Scientist: What surface does this binder cover? It is a 68-residue minibinder against a YqaJ viral recombinase domain-containing protein, possibly just one domain of it.

Target: MKGTLIKRASSLDAVSIESPMTGLGIPDVNYTHGWIECKALKAWPKGAEANPVRFPHAWTKEQQVWGYRREKRGGISLVCCKVSSTWFFFSATTLKVNNLWDNMTRPEMYQWSLKVFEKSLPQKELCEFLKSPYQI

Starting binder: PDELKRRLVEALGDDPRRRLIEEQGDAGVAVMLNALRRRGVDLDDPDAVRRAVAEILEQMPDSRFFRR

In silico complex, binder last:
């Protein structure tokens, strides 16, 4: 899923960060406007309508704090979750202040996201979102 | 857009969970508007916005307070 994101956001210099310093919590992807932490699941778990969806290798405390701190200082720090064919984008602050890290049902992922892309990740719409993800 | 932000703030009212949305800044506004649009809420109808916001806040589970 990270490779698709990088390809579709290549015009914004999206790159994988391959060697983050241990314990810093730096997100997987950097682009011209900020940072994106990525997780994926191939399918919705049974019971996802009523029970939190759990991701393999859940986010560390350092990852949660890093994104929150970056956004508090005026930066962009997003969390991208792909489940099946659906792409969800969250603010790291939303996840931290509402206790949503690895703690959302399927309806809650829709409820608390900044943006949802169904089935595909269209390059133009993705790049427009990534330039101004908090704009209403 | 500024009118939508104002209506959202007014719809939050005195609900104690309002702080959780306000602490998010512009991200909180964007999240709530995305949710209202997904629900098919008529954003030009202030009463519809107020009702939908109230429903969203009421659906926040108590586990947010015990699991943080």
């Amino acid at each position: 899923m990270k490779g698709t994101l990088i390809k579709r956001a290549s015009s914004l210099d999206a790159v994988s960060i391959e060697s983050p310093m241990t314990g810093l919590g730096i997100p997987d992807v950097n682009y011209t406007h900020g940072w994106i932490e990525c997780k994926a699941l191939k399918a919705w778990p049974k019971g996802a309508e009523a029970n939190p969806v759990r991701f393999p290798h859940a986010w560390t405390k350092e990852q949660q704090v890093w994104g929150y701190r970056r956004e508090k200082r005026g930066g962009i720090s997003l969390v991208c979750c792909k489940v099946s064919s659906t792409w969800f984008f969250f603010s790291a602050t939303t996840l931290k202040v509402n206790n949503l890290w690895d703690n959302m049902t399927r309806p809650e992922m829709y409820q608390w996201s900044l943006k949802v892309f169904e089935k595909s990740l269209p390059q133009k719409e993705l790049c427009e979102f990534l330039k101004s993800p908090y704009q209403i | 857009p500024d009118e939508l932000k104002r209506r959202l703030v007014e719809a939050l009212g005195d609900d104690p969970r309002r702080r959780l949305i306000e602490e998010q800044g512009d991200a909180g506004v964007a999240v709530m508007l995305n949710a209202l649009r997904r629900r098919g809420v008529d954003l030009d109808d202030p009463d519809a916005v107020r009702r939908a916001v109230a429903e969203i806040l009421e659906q926040m589970p108590d586990s947010r307070f015990f699991r943080r």

Colleague: It covers helices, a strand and loops toward the target's C-terminus, including Thr94, Val97, Glu108, Tyr110 through Leu114, Tyr134 and Ile136. The structures and every effect on binding are a model's predictions, presumably reasonable but never measured.

Scientist: What does I56R do? The binder's Ile56, in helix 4, packs against the target's Gln111.

Colleague: Predicted binding is weaker, and the variant has no reliable placement on the target. A long, charged arginine probably cannot reproduce isoleucine's compact packing. The starting design remains the parent, the best so far, on which each variant is built.

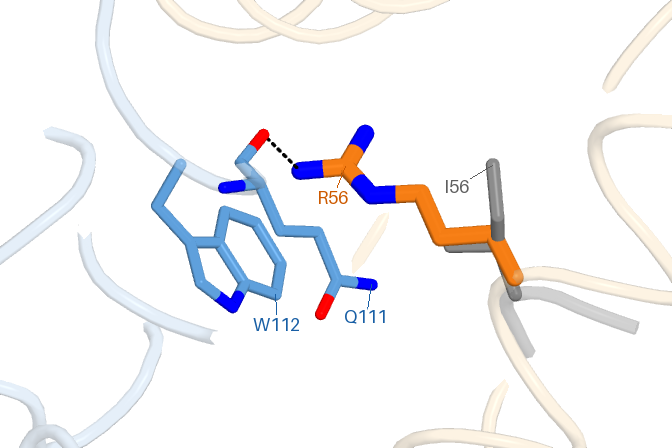
I56R near the target's Gln111 and Trp112, with the old side chain gray, the new one orange and target residues blue. These views use one predicted model apiece and draw its polar contacts as dashes; the discussion ignores those that don't recur across predictions.

Scientist: And V29A+L57F? The binder's Val29, in helix 3, touches the target's Ile136, while Leu57 in helix 4 has no stable contact.

Colleague: Predicted binding is essentially unchanged, so neither swap is kept. Phe57 reaches the target's Trp112, but Ala29 loses Ile136, and other contacts shift. Gains and losses may cancel.

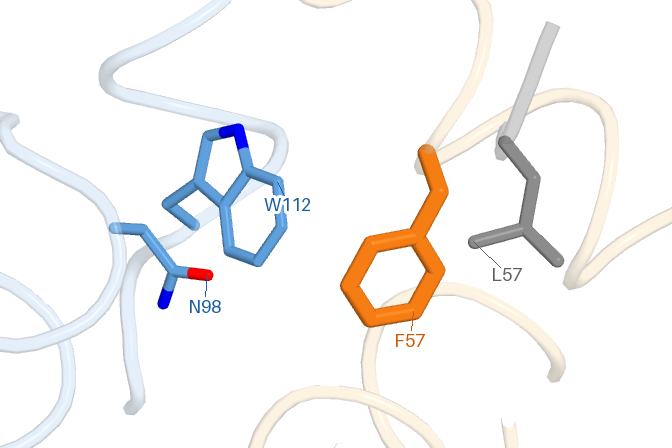
L57F with the target's Asn98 and Trp112.

Scientist: What about A30I+L33E? In helix 3, Ala30 rests on the target's Tyr134 and Leu33 on its Ile136.

Colleague: The predicted effect is negative, with no dependable bound structure. Isoleucine may crowd Tyr134, or glutamate may put a charge against nonpolar Ile136. The pair doesn't separate those possibilities.

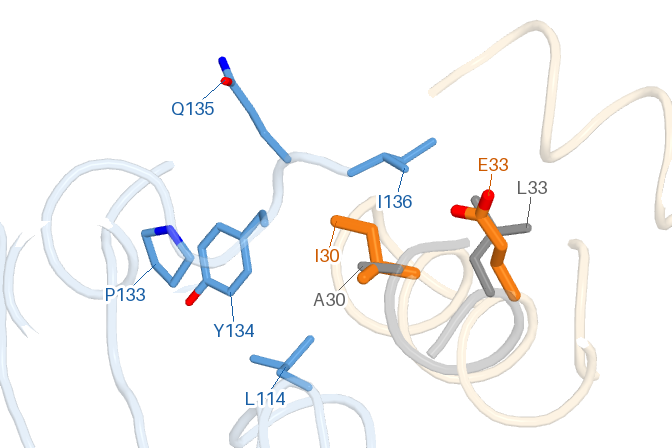
A30I+L33E near the target's Leu114, Tyr134 and Ile136.

Scientist: The binder's Asn34, also in helix 3, hydrogen-bonds to the backbone of the target's Ser113 and touches Leu114. How does N34R fare?

Colleague: Predicted binding is weaker, and the docking becomes uncertain. Asparagine's short amide suits a nearby backbone, whereas arginine probably overshoots it.

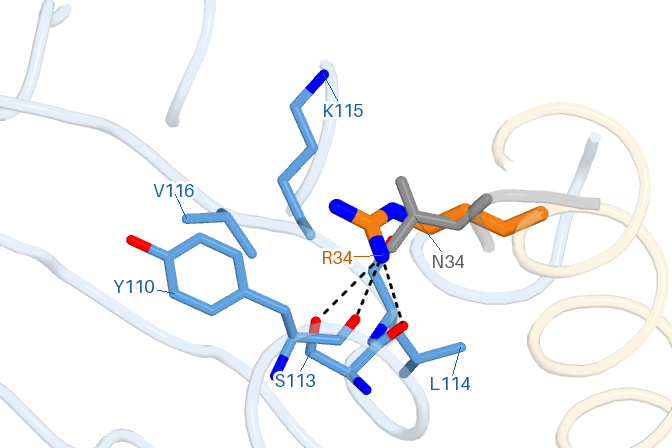
N34R beside the target's Tyr110, Ser113 and Leu114.

Scientist: Take L20E+I56Y. Leu20 in helix 2 grazes the target's Val97 and Asn98, and Ile56 sits against its Gln111.

Colleague: The predicted effect is negative, and no convincing complex emerges. Both replacements of Ile56 are larger and more polar, which may suit that spot poorly, though the new charge at binder position 20 could also be responsible.

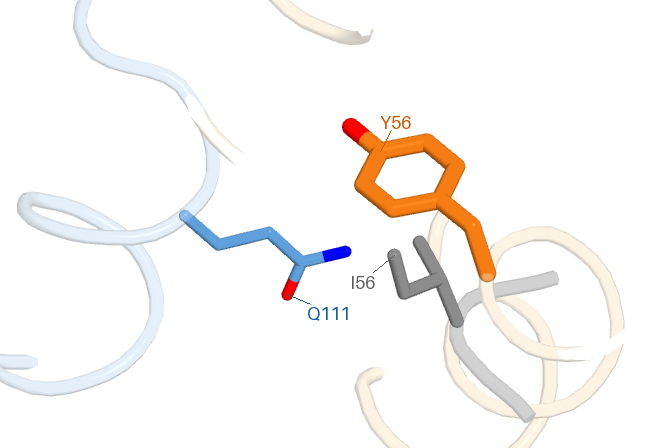
I56Y beside the target's Gln111.

Scientist: How about V29I+R68A? Val29 contacts the target's Ile136, and the binder's terminal Arg68 just brushes the target's Asn99.

Colleague: The predicted effect is neutral, and the parent stays. Ile29 keeps the Ile136 contact, while Ala68 has no lasting partner. A similar branched side chain seems to do the same job, and the arginine probably contributes little.

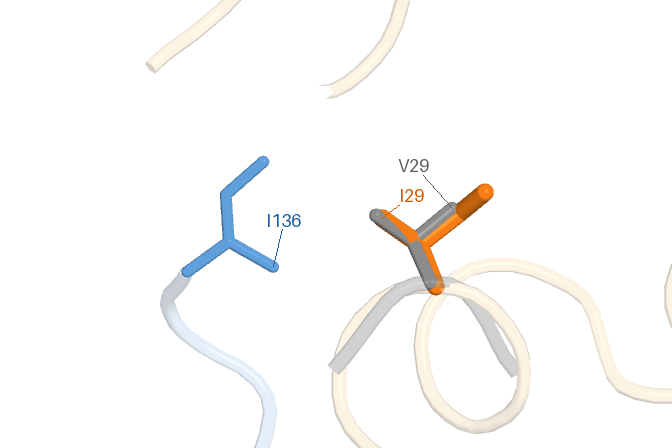
V29I against the target's Ile136.

Scientist: And V31F+R39H? Both are in helix 3, where Val31 packs against the target's Trp112 and Leu114, and Arg39 hydrogen-bonds to its Gln111.

Colleague: Predicted binding comes out weaker, without a trustworthy binding position. Phenylalanine may be too big for valine's space, and histidine may be too short to reach Gln111.

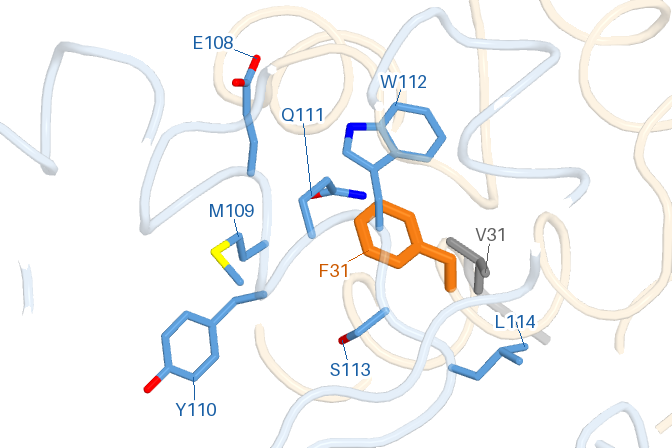
V31F, overlaid on the parent's pose, with the target's Gln111, Trp112 and Leu114.

Scientist: What happens with L33A+R64K? Leu33 lies against the target's Ile136. Arg64, in the binder's tail, touches the target's Leu100 and forms a salt bridge with Glu108.

Colleague: Predicted binding is stronger, and this becomes the parent. Ala33 still touches Ile136. Lys64 keeps the salt bridge, hydrogen-bonds through its backbone to the target's Asn99, and bonds to the backbone of Asn103. Elsewhere, the binder's Leu4 replaces Pro1 against Ile136, Arg37 bonds to that residue's backbone, and Phe65 meets the target's Asn98. The smaller side chains may let both regions settle better, but neither swap can be credited alone.

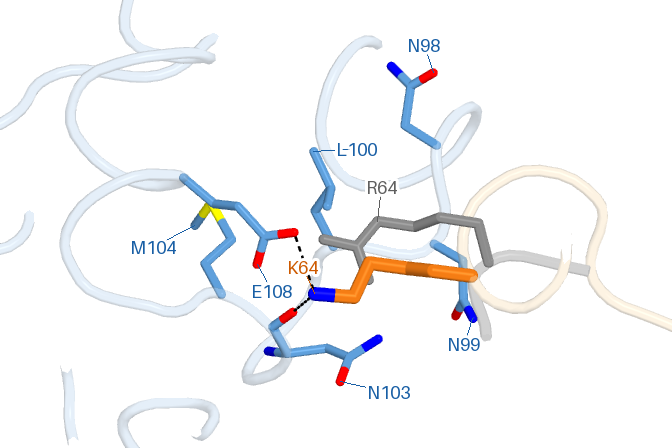
R64K among the target's Asn99, Leu100, Asn103 and Glu108.

Scientist: Phe66, in the binder's tail, makes no regular contact with the target. What does F66L do?

Colleague: The predicted effect is negative. Leu66 makes none either, yet the binder's Asn34 loses a hydrogen bond to the target's Ser113, and Arg39 and Ile56 let go of Gln111, which Met60 now touches. The ring may support the binder's own shape, though the contacts don't establish that.

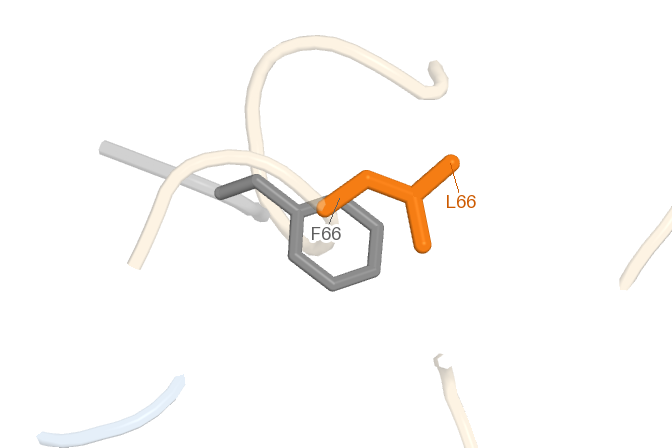
F66L, with no target residue close enough to draw.

Scientist: What about R38N? Arg38 in helix 3 lies against the target's Tyr110.

Colleague: Predicted binding is much weaker, and the binder finds no clear seat. Arginine can lay its long chain and flat, charged tip along an aromatic ring, which asparagine is probably too short to do.

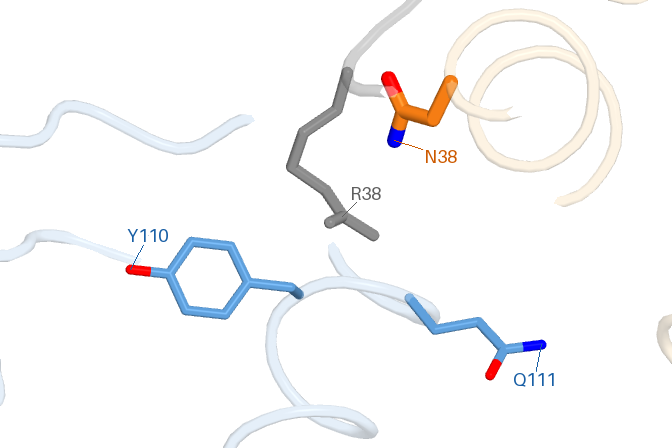
R38N near the target's Tyr110 and Gln111.

Scientist: And A30G+R37Q? Ala30 touches the target's Tyr134, and Arg37 in helix 3 hydrogen-bonds to the backbone of its Ile136.

Colleague: The predicted effect is strongly negative, leaving the bound arrangement uncertain. Glycine removes the methyl group and tends to loosen helices, while glutamine has less reach than arginine and no charge. Either could matter.

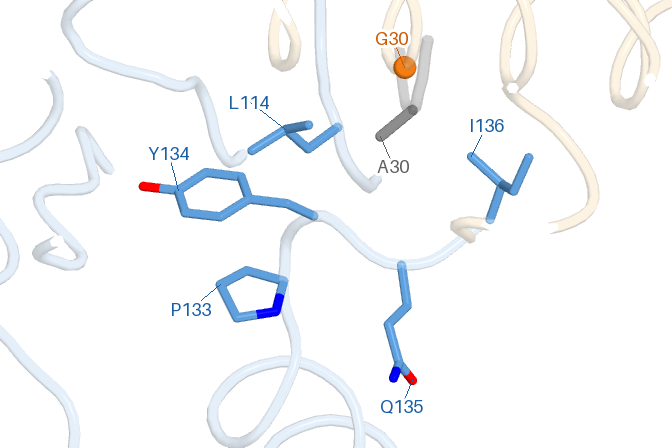
A30G, overlaid on the parent's pose, near the target's Leu114, Tyr134 and Ile136.

Scientist: Consider V31A+M60S. Val31 sits against the target's Trp112 and Leu114, and Met60, just past helix 4, also touches Trp112.

Colleague: Predicted binding is weaker. Ala31 only skims the target, and Ser60 trades Trp112 for a hydrogen bond to the target's Glu108. The binder's Asn34 also loses its bonds to Ser113. The new polar contact probably cannot repay the lost nonpolar packing.

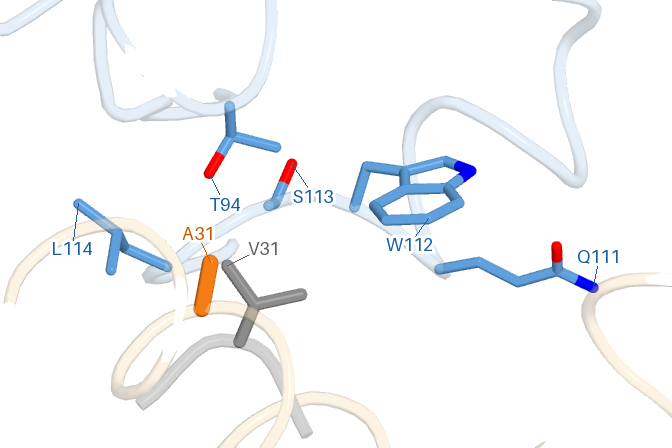
V31A facing the target's Thr94, Trp112 and Leu114.

Scientist: How does K5S+A30K do? Lys5 in helix 1 touches the target's Ile136 in this parent, and Ala30 meets its Tyr134.

Colleague: Predicted binding is far weaker, with no reliable docking. Lysine may not fit against Tyr134. Each variant that replaces Ala30 loses ground, suggesting alanine is a close fit, but each also carries a second swap.

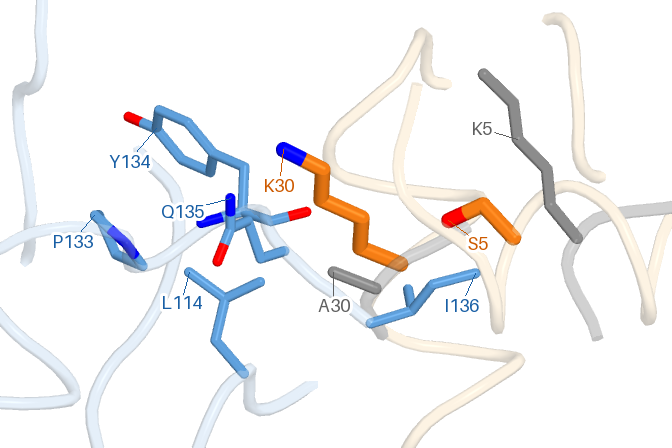
K5S+A30K, overlaid on the parent's pose, near the target's Leu114, Tyr134 and Ile136.

Scientist: The binder's tail residue Phe65 packs against the target's Asn98, Leu100 and Trp112. What about F65L?

Colleague: The predicted effect is negative. Leu65 holds none of those contacts steadily, so spanning that patch in this parent seems to take a broad ring.

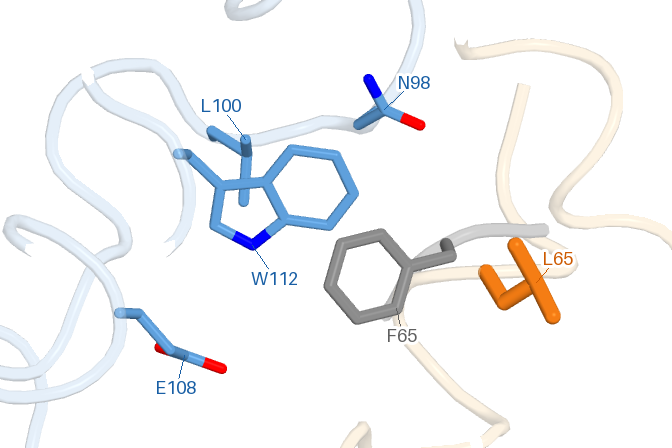
F65L with the target's Asn98, Leu100 and Trp112.

Scientist: And E23D+R67S? Glu23 in helix 2 lightly touches the target's Thr93 and Val97, and Arg67 in the tail grazes its Asn99.

Colleague: Predicted binding is weaker, and the binder's placement becomes doubtful. Such faint contacts don't explain the result.

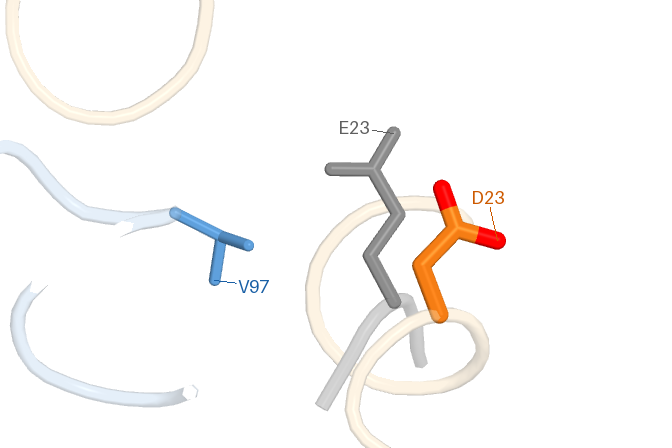
E23D near the target's Val97.

Scientist: Ala35 in helix 3 has only a glancing contact with the target's Gln111. What does A35Y do?

Colleague: The predicted effect is large and negative, and no credible complex forms. A light contact need not mean spare room, and tyrosine probably crowds the target or the binder's own helices.

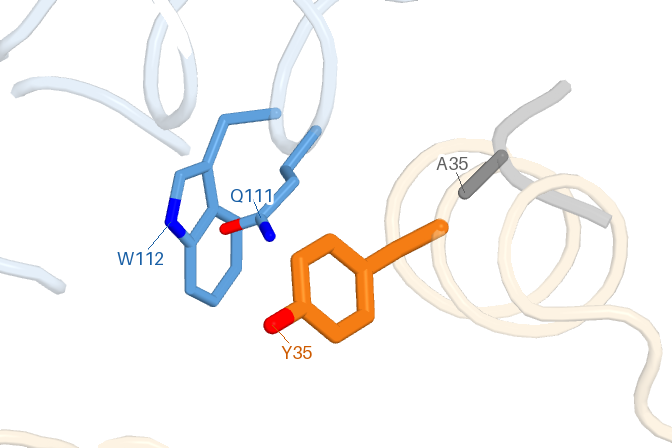
A35Y beside the target's Gln111 and Trp112.

Scientist: What about I21L+L57Y? In this parent, neither Ile21 in helix 2 nor Leu57 in helix 4 touches the target consistently.

Colleague: Predicted binding is much stronger, making this the new parent. Leu21 still has no stable contact, but Tyr57 packs against the target's Trp112. The binder's Met32 joins it there as Phe65 leaves, Leu20 meets the target's Val97, and Glu23 hydrogen-bonds to the target's Tyr68. Ring-to-ring packing plausibly helps. However, Phe57 also reaches Trp112 with no net gain alongside V29A, so the hydroxyl or the accompanying swaps may make the difference.

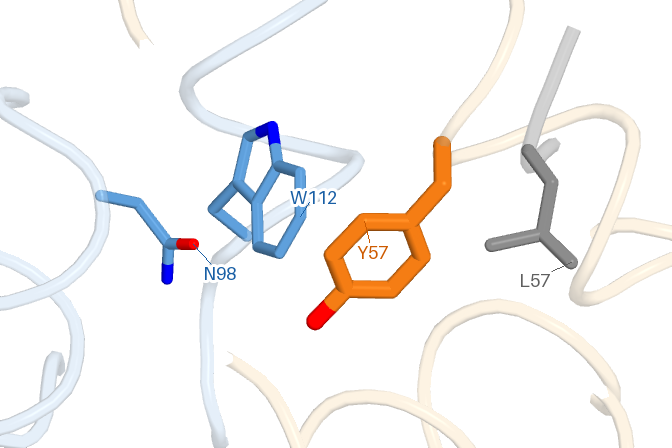
L57Y with the target's Asn98 and Trp112.

Scientist: And E23K+F65Y? Glu23 now bonds to the target's Tyr68 and touches its Val97, while Phe65 has no persistent contact.

Colleague: Predicted binding is far weaker. Lys23 keeps Val97 but loses the hydrogen bond, Tyr65 finds no partner, and the binder's Met32 leaves Trp112. Glutamate can accept a bond from tyrosine's hydroxyl and charged lysine cannot, which may explain the drop, though F65Y could contribute.

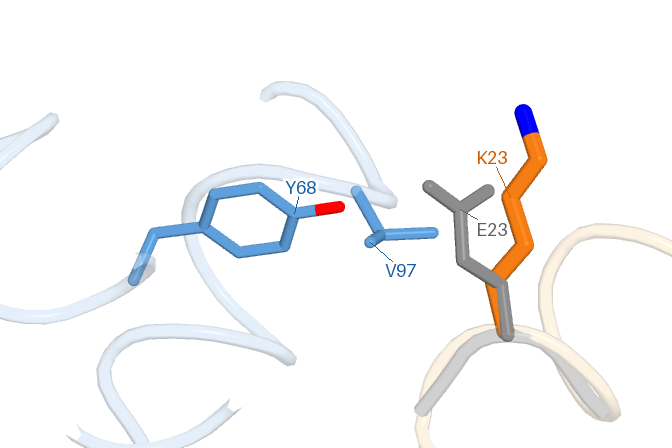
E23K near the target's Tyr68 and Val97.

Scientist: Glu58 in helix 4 has no stable contact with the target. How does E58A fare?

Colleague: The predicted effect is positive, and the swap is kept. Ala58 has no target partner either. The binder's Pro1 regains Ile136, Met60 touches Glu108 and Lys64 regains its backbone bond to Asn99, while Met32 and Ile56 lose Trp112. Alanine may steady the helix, but the contacts give no direct explanation.

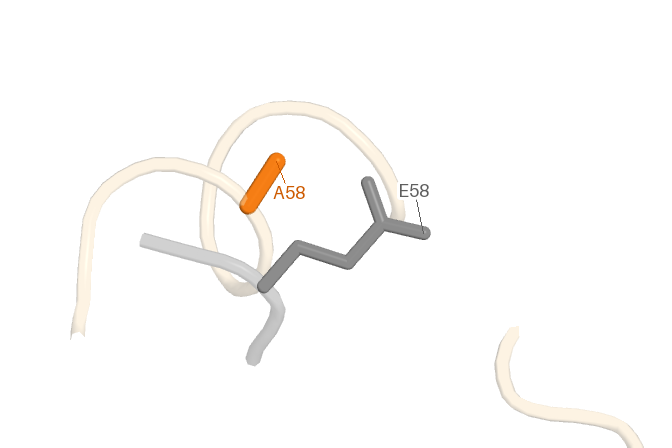
E58A, with no target residue near enough to draw.

Scientist: Which design comes out best overall?

Colleague: That one, carrying I21L+L33A+L57Y+E58A+R64K. Its predicted binding is much stronger than the starting design's, and its interface is modelled with confidence.

Final binder: PDELKRRLVEALGDDPRRRLLEEQGDAGVAVMANALRRRGVDLDDPDAVRRAVAEIYAQMPDSKFFRR

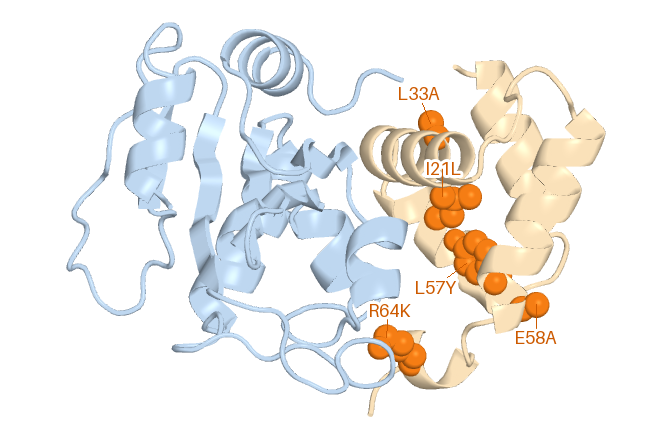
The final complex, with the target pale blue, the binder pale orange and the side chains that differ from the start as orange spheres.

Scientist: So what does this target want from a binder?

Colleague: The predictions favor nonpolar and aromatic cover for the target's Trp112, supplied by the binder's Val31, Tyr57, Met60 and Phe65. They favor a compact face on helix 3, with Ala27 and Ala30 against the target's Tyr134, and Val29 and Ala33 against its Ile136. Single swaps support a short amide at binder position 34 for Ser113, a long arginine at 38 for Tyr110, and isoleucine at 56 for Gln111.

Around that core, the favored design pairs the binder's Glu23 with the target's Tyr68, Gln24 with Thr94, and Lys64 with Glu108. Away from the target, alanine is preferred over glutamate at binder position 58, and phenylalanine over leucine at 66.

The predictions argue against bulk at binder position 35, arginine at 34 or 56, and shortening Arg38 or Phe65. With less certainty, since those swaps come in pairs, they also disfavor resizing Ala30 or Val31, putting a negative charge at 33, and reversing the charge at 23.